The target is a phage integrase from Pseudomonadota, possibly just one domain of it.

Target sequence: MVFYTIEPRTPFMLSLAYDCALRREELCSVATGDIDPSRRLLTVRAETTKTKRGRVVPYSVVTGELYFLWLAERRQLNTSRGPLFLSYSCRNRTAPITRWTWSKIVRSLAMQAGLPQLSTHTFRHLCLTDLARADWDIHEIATFAGHQSIQSTLLYIHLSARDLTEKFNAGMASIHEHRLHNLKGDNTDGNEN

Starting binder: MKKKYEELAIEKARELASKYSGYKAERAFLAYIFALSLVYLYGDDDDDEVEERIFSFFSLLNQ

Structure prediction before any mutation:
Amino acid sequence: MVFYTIEPRTPFMLSLAYDCALRREELCSVATGDIDPSRRLLTVRAETTKTKRGRVVPYSVVTGELYFLWLAERRQLNTSRGPLFLSYSCRNRTAPITRWTWSKIVRSLAMQAGLPQLSTHTFRHLCLTDLARADWDIHEIATFAGHQSIQSTLLYIHLSARDLTEKFNAGMASIHEHRLHNLKGDNTDGNEN
Amino acid sequence: MKKKYEELAIEKARELASKYSGYKAERAFLAYIFALSLVYLYGDDDDDEVEERIFSFFSLLNQ
């Protein structure tokens, strides 16, 4: 199997797609002006979305490190403002990466891992699933994802029954510990070792 | 160094992909992609810390 060579552009695109739950079209349309690196915020412009609604989403410290590595490489290709993710075509280094080129890269990586069913949408799905498991409420997830209707977000909330028991146990732990302490008597706090 | 780490990342990912399904298999894919990306950026260094960083995402799957 011929191993696909990962360009420096690829690790940043992967990390950004997961962190910000980006659709393929949104990721490939990111412009240099959409990133605020001091706050680690990405603006997803309305015209690049299915719903024609823009949003601002944060990204992780790791993605921020990858951003600066990509920016150093990007400067060697093209110093102008415009598409953040440039084509490596020798004819046109000012053109954005196409969504089809990106899909090919992701498919190649998925096939190498033995998971040929996975796609560019997998990163968005994983992020939204992880937010739901981190106890984000449905409206926060919908805003983050750019969902016009919370019905799309409900797919992720249905993970919740096992997670609800875990939330109860974790959230109520200090209350239950306090109740047990009071049942044991009034002279045991802080004086016992 | 890169080639050794690439082969190890692929082996780890395929092992987890065969063992898990659904969400955990998707997490294994994420870990593989991140590890492979770090191999191409840092995999030529002879630093033990680099190996740990490259494969740290696989450890997160076990938590």

All structures and binding effects here are model predictions, and experiments might show something different.

What happens when the starting binder takes R14K in its first helix and Y23E in its second?

Prediction: The pair strengthens binding and becomes the working design. Binder Y23 lies against target L126, T129 and R133 and hydrogen-bonds to D130, whereas E23 forms a salt bridge with R133. Binder K14 gives up the arginine's hydrogen bond to the target's Q112 backbone and only grazes Q112 and A113. The new charge pair is a plausible source of the gain, though neither mutation is tested alone.

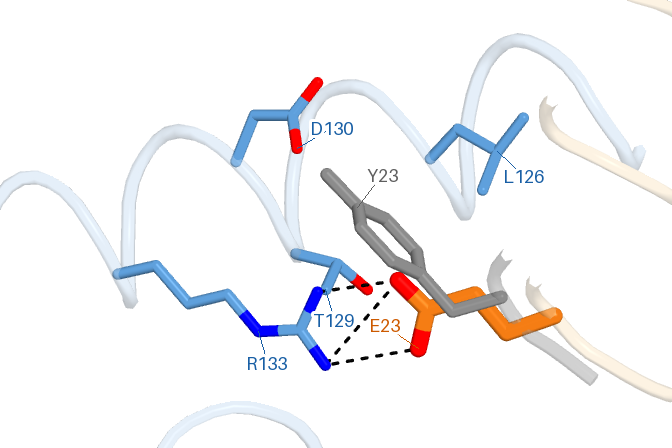
Y23E near target L126, T129, D130 and R133, with the old side chain gray, the new one orange and target residues blue. Throughout, dashed lines are the polar contacts of just the one model drawn; the text follows the consensus of the predictions, so the two can differ.

How does the working design respond to E6K, in the first helix, together with E23D?

Prediction: Binding weakens sharply, and the mutant cannot be placed reliably on the target. Binder E6 only brushes target Y4, T5 and I6, so its contacts say little about reversing its charge. Aspartate at 23 keeps the negative charge but is one carbon shorter, and may fall short of target R133. Both mutations are dropped.

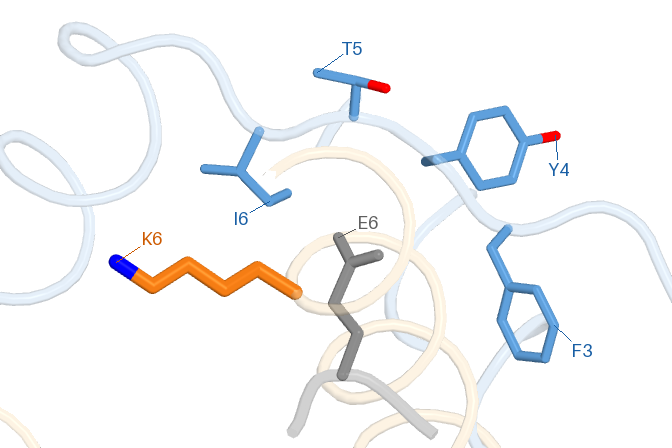
E6K, laid onto the earlier design's pose, beside target F3, Y4, T5 and I6.

What if E23D is paired with A17F, in the first helix?

Prediction: This mutant weakens binding and is set aside. Binder A17 touches target L115, and the larger F17 also reaches F3 and A113. But the binder shifts, its F29 loses target A110, and D23 holds no lasting contact in place of the salt bridge to R133. Either the bulky ring or the shortened acid could be responsible.

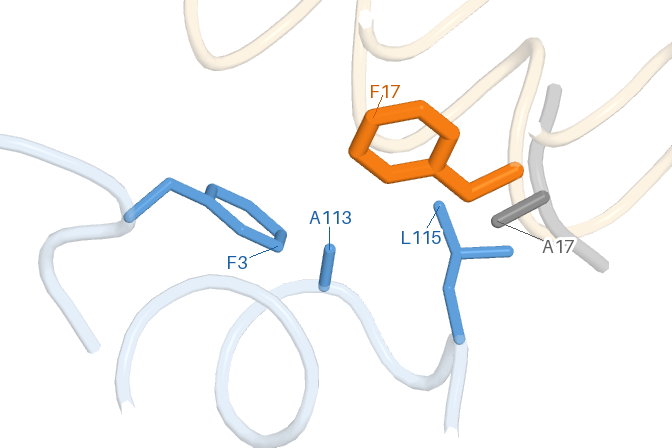
A17F with target F3, A113 and L115.

What do I33L and L36Y, both in the second helix, do to binding?

Prediction: They weaken it greatly, leaving no dependable binding arrangement, and are not kept. In the working design, binder I33 rests against target L14, while L36 has no consistent partner. Leucine branches differently from isoleucine and tyrosine adds a large ring, so crowding is possible, but the cause cannot be assigned to one position.

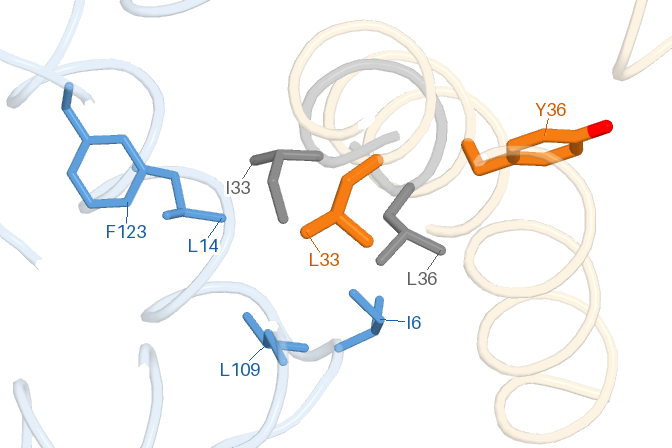
I33L and L36Y among target I6, L14, L109 and F123.

How do the conservative mutations R27K and L36I fare in that same helix?

Prediction: Binding is much weaker, with no trustworthy fit, so the working design stands. Binder R27 forms a salt bridge with target D130, despite sitting near the positive R133. Lysine keeps the charge but lacks arginine's broad hydrogen-bonding tip. Isoleucine at 36, branched close to the backbone, might also disturb the helix.

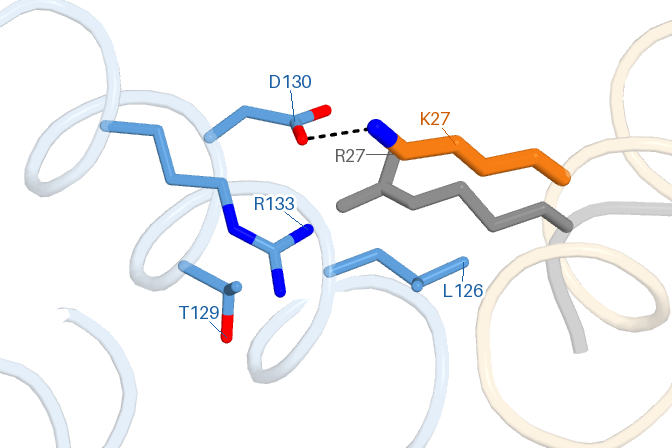
R27K near target L126, T129, D130 and R133.

What comes of I33A on its own?

Prediction: This mutation strengthens binding and is carried forward. Binder I33 meets target L14, yet the smaller A33 meets both L14 and F123. Nearby, binder F29 gains target V106, and binder Y32 regains a contact with L109. Removing bulk probably lets the helix settle more snugly on this hydrophobic surface, which also fits the poor showing of the mutant containing I33L.

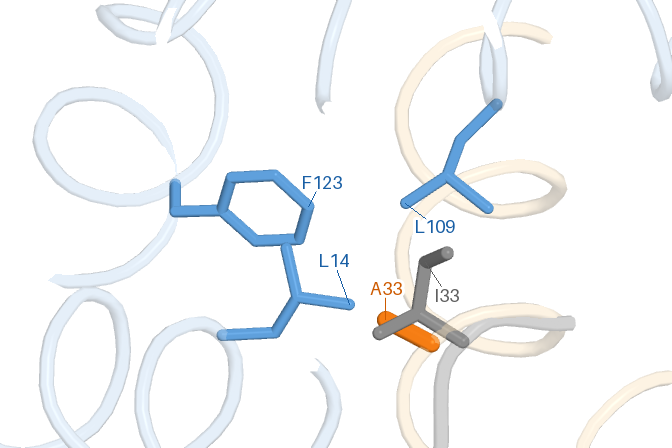
I33A with target L14, L109 and F123.

What is the effect of Y40R, farther along the second helix?

Prediction: Binding weakens drastically, no convincing complex emerges, and the mutation is discarded. Binder Y40 leans on target E7 and P11. An arginine might seem a natural partner for that glutamate, but the surroundings also include proline and leucine side chains, which probably make a poor home for a long, charged group.

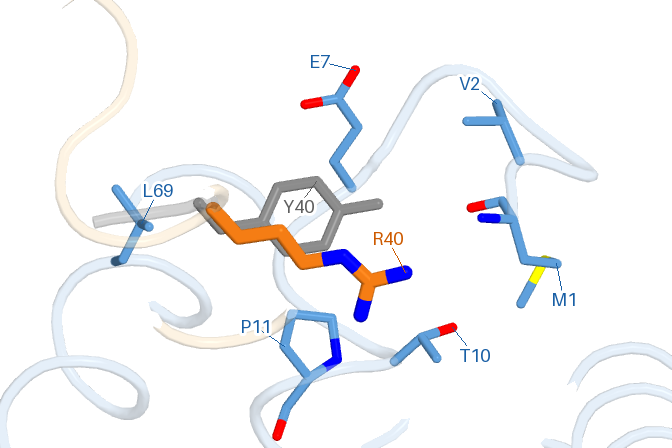
Y40R, laid onto the earlier design's pose, near target M1, V2, E7, T10, P11 and L69.

And what about Y40T, combined with E7W in the binder's first helix?

Prediction: The combination strengthens binding and becomes the working design. Where tyrosine touches target E7 and P11, binder T40 nestles among P8, P11 and L66. A compact side chain with a methyl group appears to suit this nonpolar patch. Binder position 7 makes no lasting contact as glutamate or tryptophan here, although a contribution from W7 cannot be excluded.

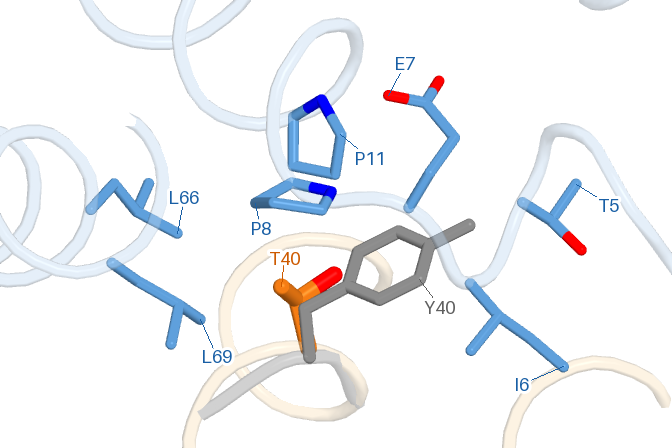
Y40T with target T5, I6, E7, P8, P11, L66 and L69.

Where do Y32F and V39I, both in the second helix, take the design?

Prediction: They strengthen binding substantially, and both are kept. Binder F32 retains the tyrosine's contacts with target L109 and A113, losing its hydrogen bond to Q112. Binder I39 reaches target T5, where the shorter valine has no regular partner. The first helix also engages the target's N-terminal loop: binder K3 meets I6, and binder E6 hydrogen-bonds to the backbone of Y4 and T5. A better hold on that loop may explain the gain, though the mutations are not separated.

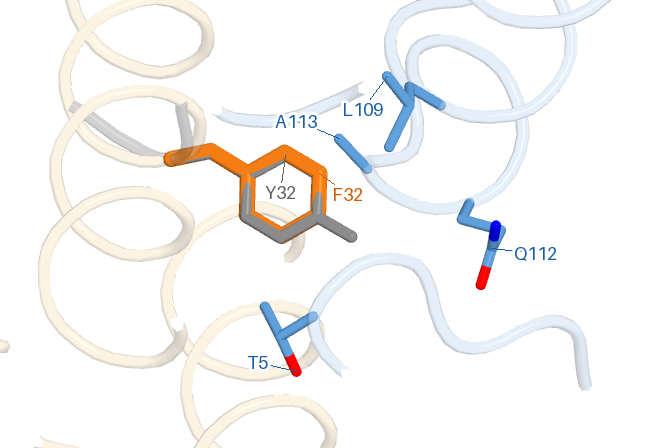
Y32F near target T5, L109, Q112 and A113.

What follows from E6I together with S37A, in the second helix?

Prediction: Binding weakens, and the working design stays. Binder E6 now lies against target F3 and T5 and hydrogen-bonds to Y4 and T5. An isoleucine side chain cannot make such bonds, and it only skims target T5 and I6. Binder K3 and I10 also lose their contacts with the loop. Position 37 makes only faint contact as serine or alanine, so loosening of the loop is the likelier explanation.

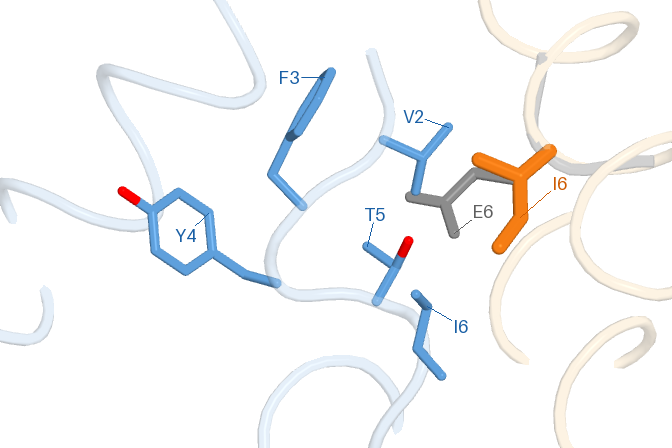
E6I beside target V2, F3, Y4, T5 and I6.

How does E6I behave alongside A13S, also in the first helix?

Prediction: This pairing also weakens binding and is left behind. Binder S13 keeps the alanine's contact with target A113 and adds a hydrogen bond to its backbone. The isoleucine at binder position 6 settles against target Y4 and I6, but the glutamate's hydrogen bonds are gone, and binder I10 loses target M1 and Q112. The shared E6I is the natural suspect in both mutants, although it is never tested alone.

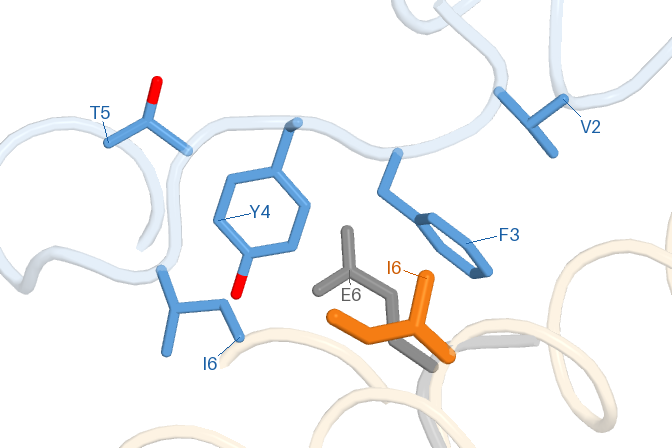
E6I, from the mutant that includes A13S, near target V2, F3, Y4, T5 and I6.

Does reversing a charge with K14E make a difference?

Prediction: Binding is essentially unchanged, and the working design keeps K14. Lysine and glutamate both rest against target A113, while new contacts from binder W7 to target F3 and binder A17 to target G114 bring no clear benefit. The contact at 14 probably depends on the side chain's carbon stem more than on its charge.

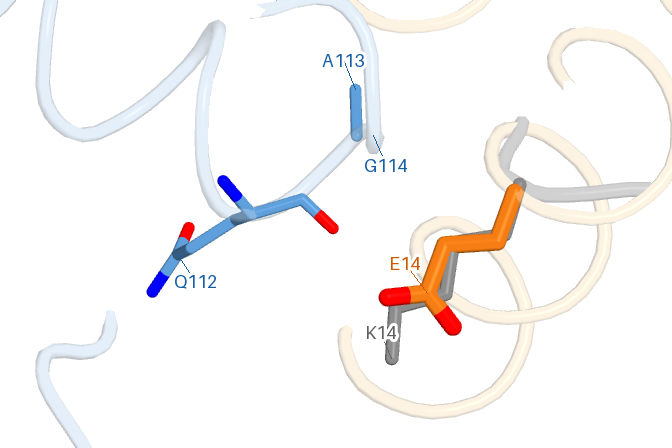
K14E next to target Q112, A113 and G114.

What results when E23W and F32A are made together?

Prediction: A severe weakening of binding results, with the binder's position left uncertain, and neither mutation is kept. Tryptophan cannot reproduce the salt bridge from binder E23 to target R133, and alanine removes the ring that covers target L109 and A113. Either loss could be costly.

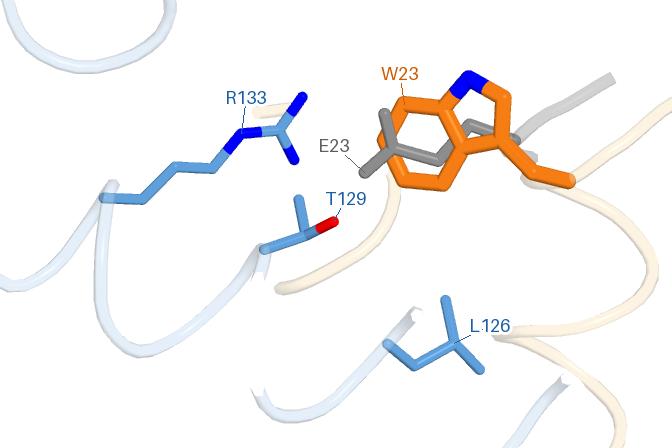
E23W near target L126, T129 and R133.

What does the pair K14Y and R27H do?

Prediction: It weakens binding markedly, yields no reliable complex and is dropped. Binder K14 touches target A113, while R27 lies along L126 and pairs with D130. Histidine is shorter and mostly uncharged, so it is unlikely to preserve that salt bridge. Since position 14 tolerates glutamate, suspicion falls on R27H, but a tyrosine ring at 14 could bring problems of its own.

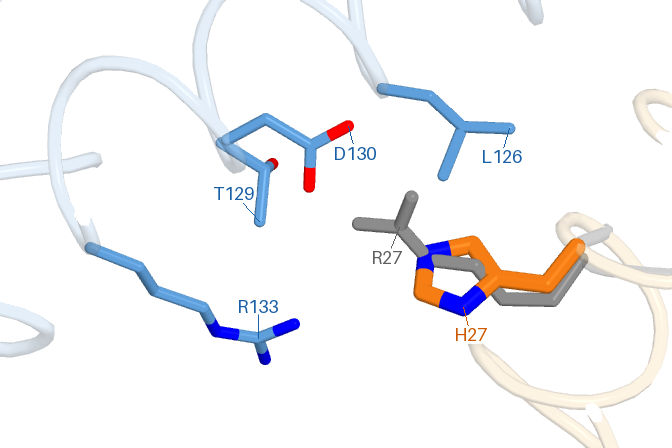
R27H, laid onto the earlier design's pose, with target L126, T129, D130 and R133.

What if I39H accompanies T40Y, which restores the starting residue at 40?

Prediction: Binding weakens by a wide margin, so I39 and T40 remain. Binder H39 loses the isoleucine's contact with target T5. Y40 touches target I6, E7, P8 and P11 and hydrogen-bonds to the I6 backbone, but gives up L66. Meanwhile binder K3 loses target F3 and I6, and binder E6 loses F3. Despite the tyrosine's added contacts, the two rings seem to unsettle the fit against the N-terminal loop.

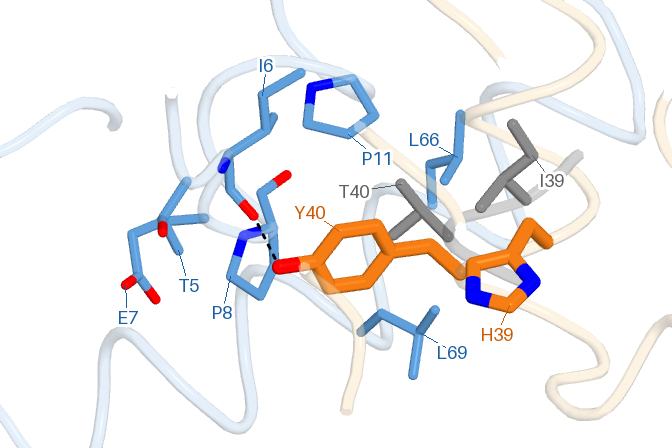
T40Y and I39H among target T5, I6, E7, P8, P11, L66 and L69.

How does the single mutation L30H, in the second helix, affect binding?

Prediction: It weakens binding dramatically, leaves no credible docked arrangement and is rejected. Binder L30 sits among target Y18, F123 and L126, a hydrophobic cluster well matched to leucine. Histidine would probably bury polar nitrogens there without suitable partners. With no accompanying mutation, the loss can be traced to this position.

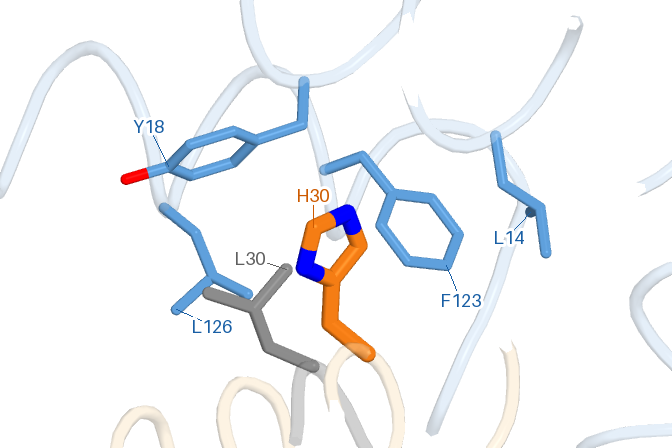
L30H with target L14, Y18, F123 and L126.

What is the outcome of E6Y combined with F32L?

Prediction: Binding stays about level, and the mutant is not adopted. Binder Y6 gives up the glutamate's hydrogen bonds to the loop, but still touches target T5 and bonds to Q112 instead. Binder L32 keeps target L109 and loses A113, while binder L36 gains L109 and binder F29 gains T122. These exchanges may offset one another, so neither E6 nor F32 appears irreplaceable.

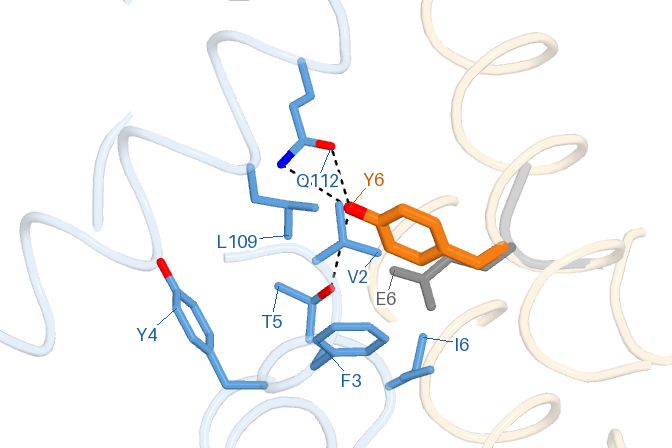
E6Y near target V2, F3, Y4, T5, I6, L109 and Q112.

The best design overall carries E7W, R14K, Y23E, Y32F, I33A, V39I and Y40T, and is predicted to bind far more strongly than the starting binder, through a confidently modelled interface.

Final binder: MKKKYEWLAIEKAKELASKYSGEKAERAFLAFAFALSLITLYGDDDDDEVEERIFSFFSLLNQ

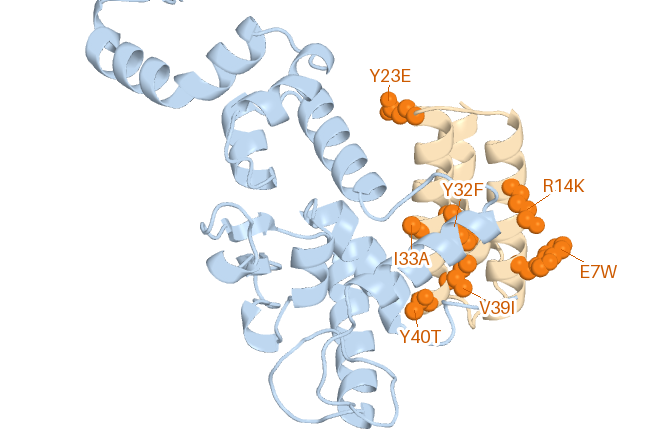
The whole final complex, with the target pale blue, the binder pale orange and side chains that differ from the start as orange spheres.

The predictions favor a hydrophobic core on the binder's second helix. F29, never mutated here, lies among target V106, L109, A110, L115, L118 and F123. Position 30 suits leucine against Y18, F123 and L126, and position 32 suits phenylalanine, or perhaps leucine, against L109. Small side chains do best at 33, with alanine facing target L14 and F123, and apparently at 40, with threonine facing P8, P11 and L66.

Around that core, the predictions favor long charged side chains at one edge: binder E23 for target R133 and binder R27 for target D130. At the other, binder I39 and a hydrogen-bonding residue at 6, such as glutamate, suit the target's N-terminal loop. Position 14 accepts either charge.

The clearest things to avoid are histidine at 30 and arginine at 40. With less certainty, because they appear only in paired mutations, the predictions also disfavor shortening or removing the acid at 23, replacing R27 or L36, using lysine or isoleucine at 6, shrinking 32 to alanine, and putting rings at both 39 and 40.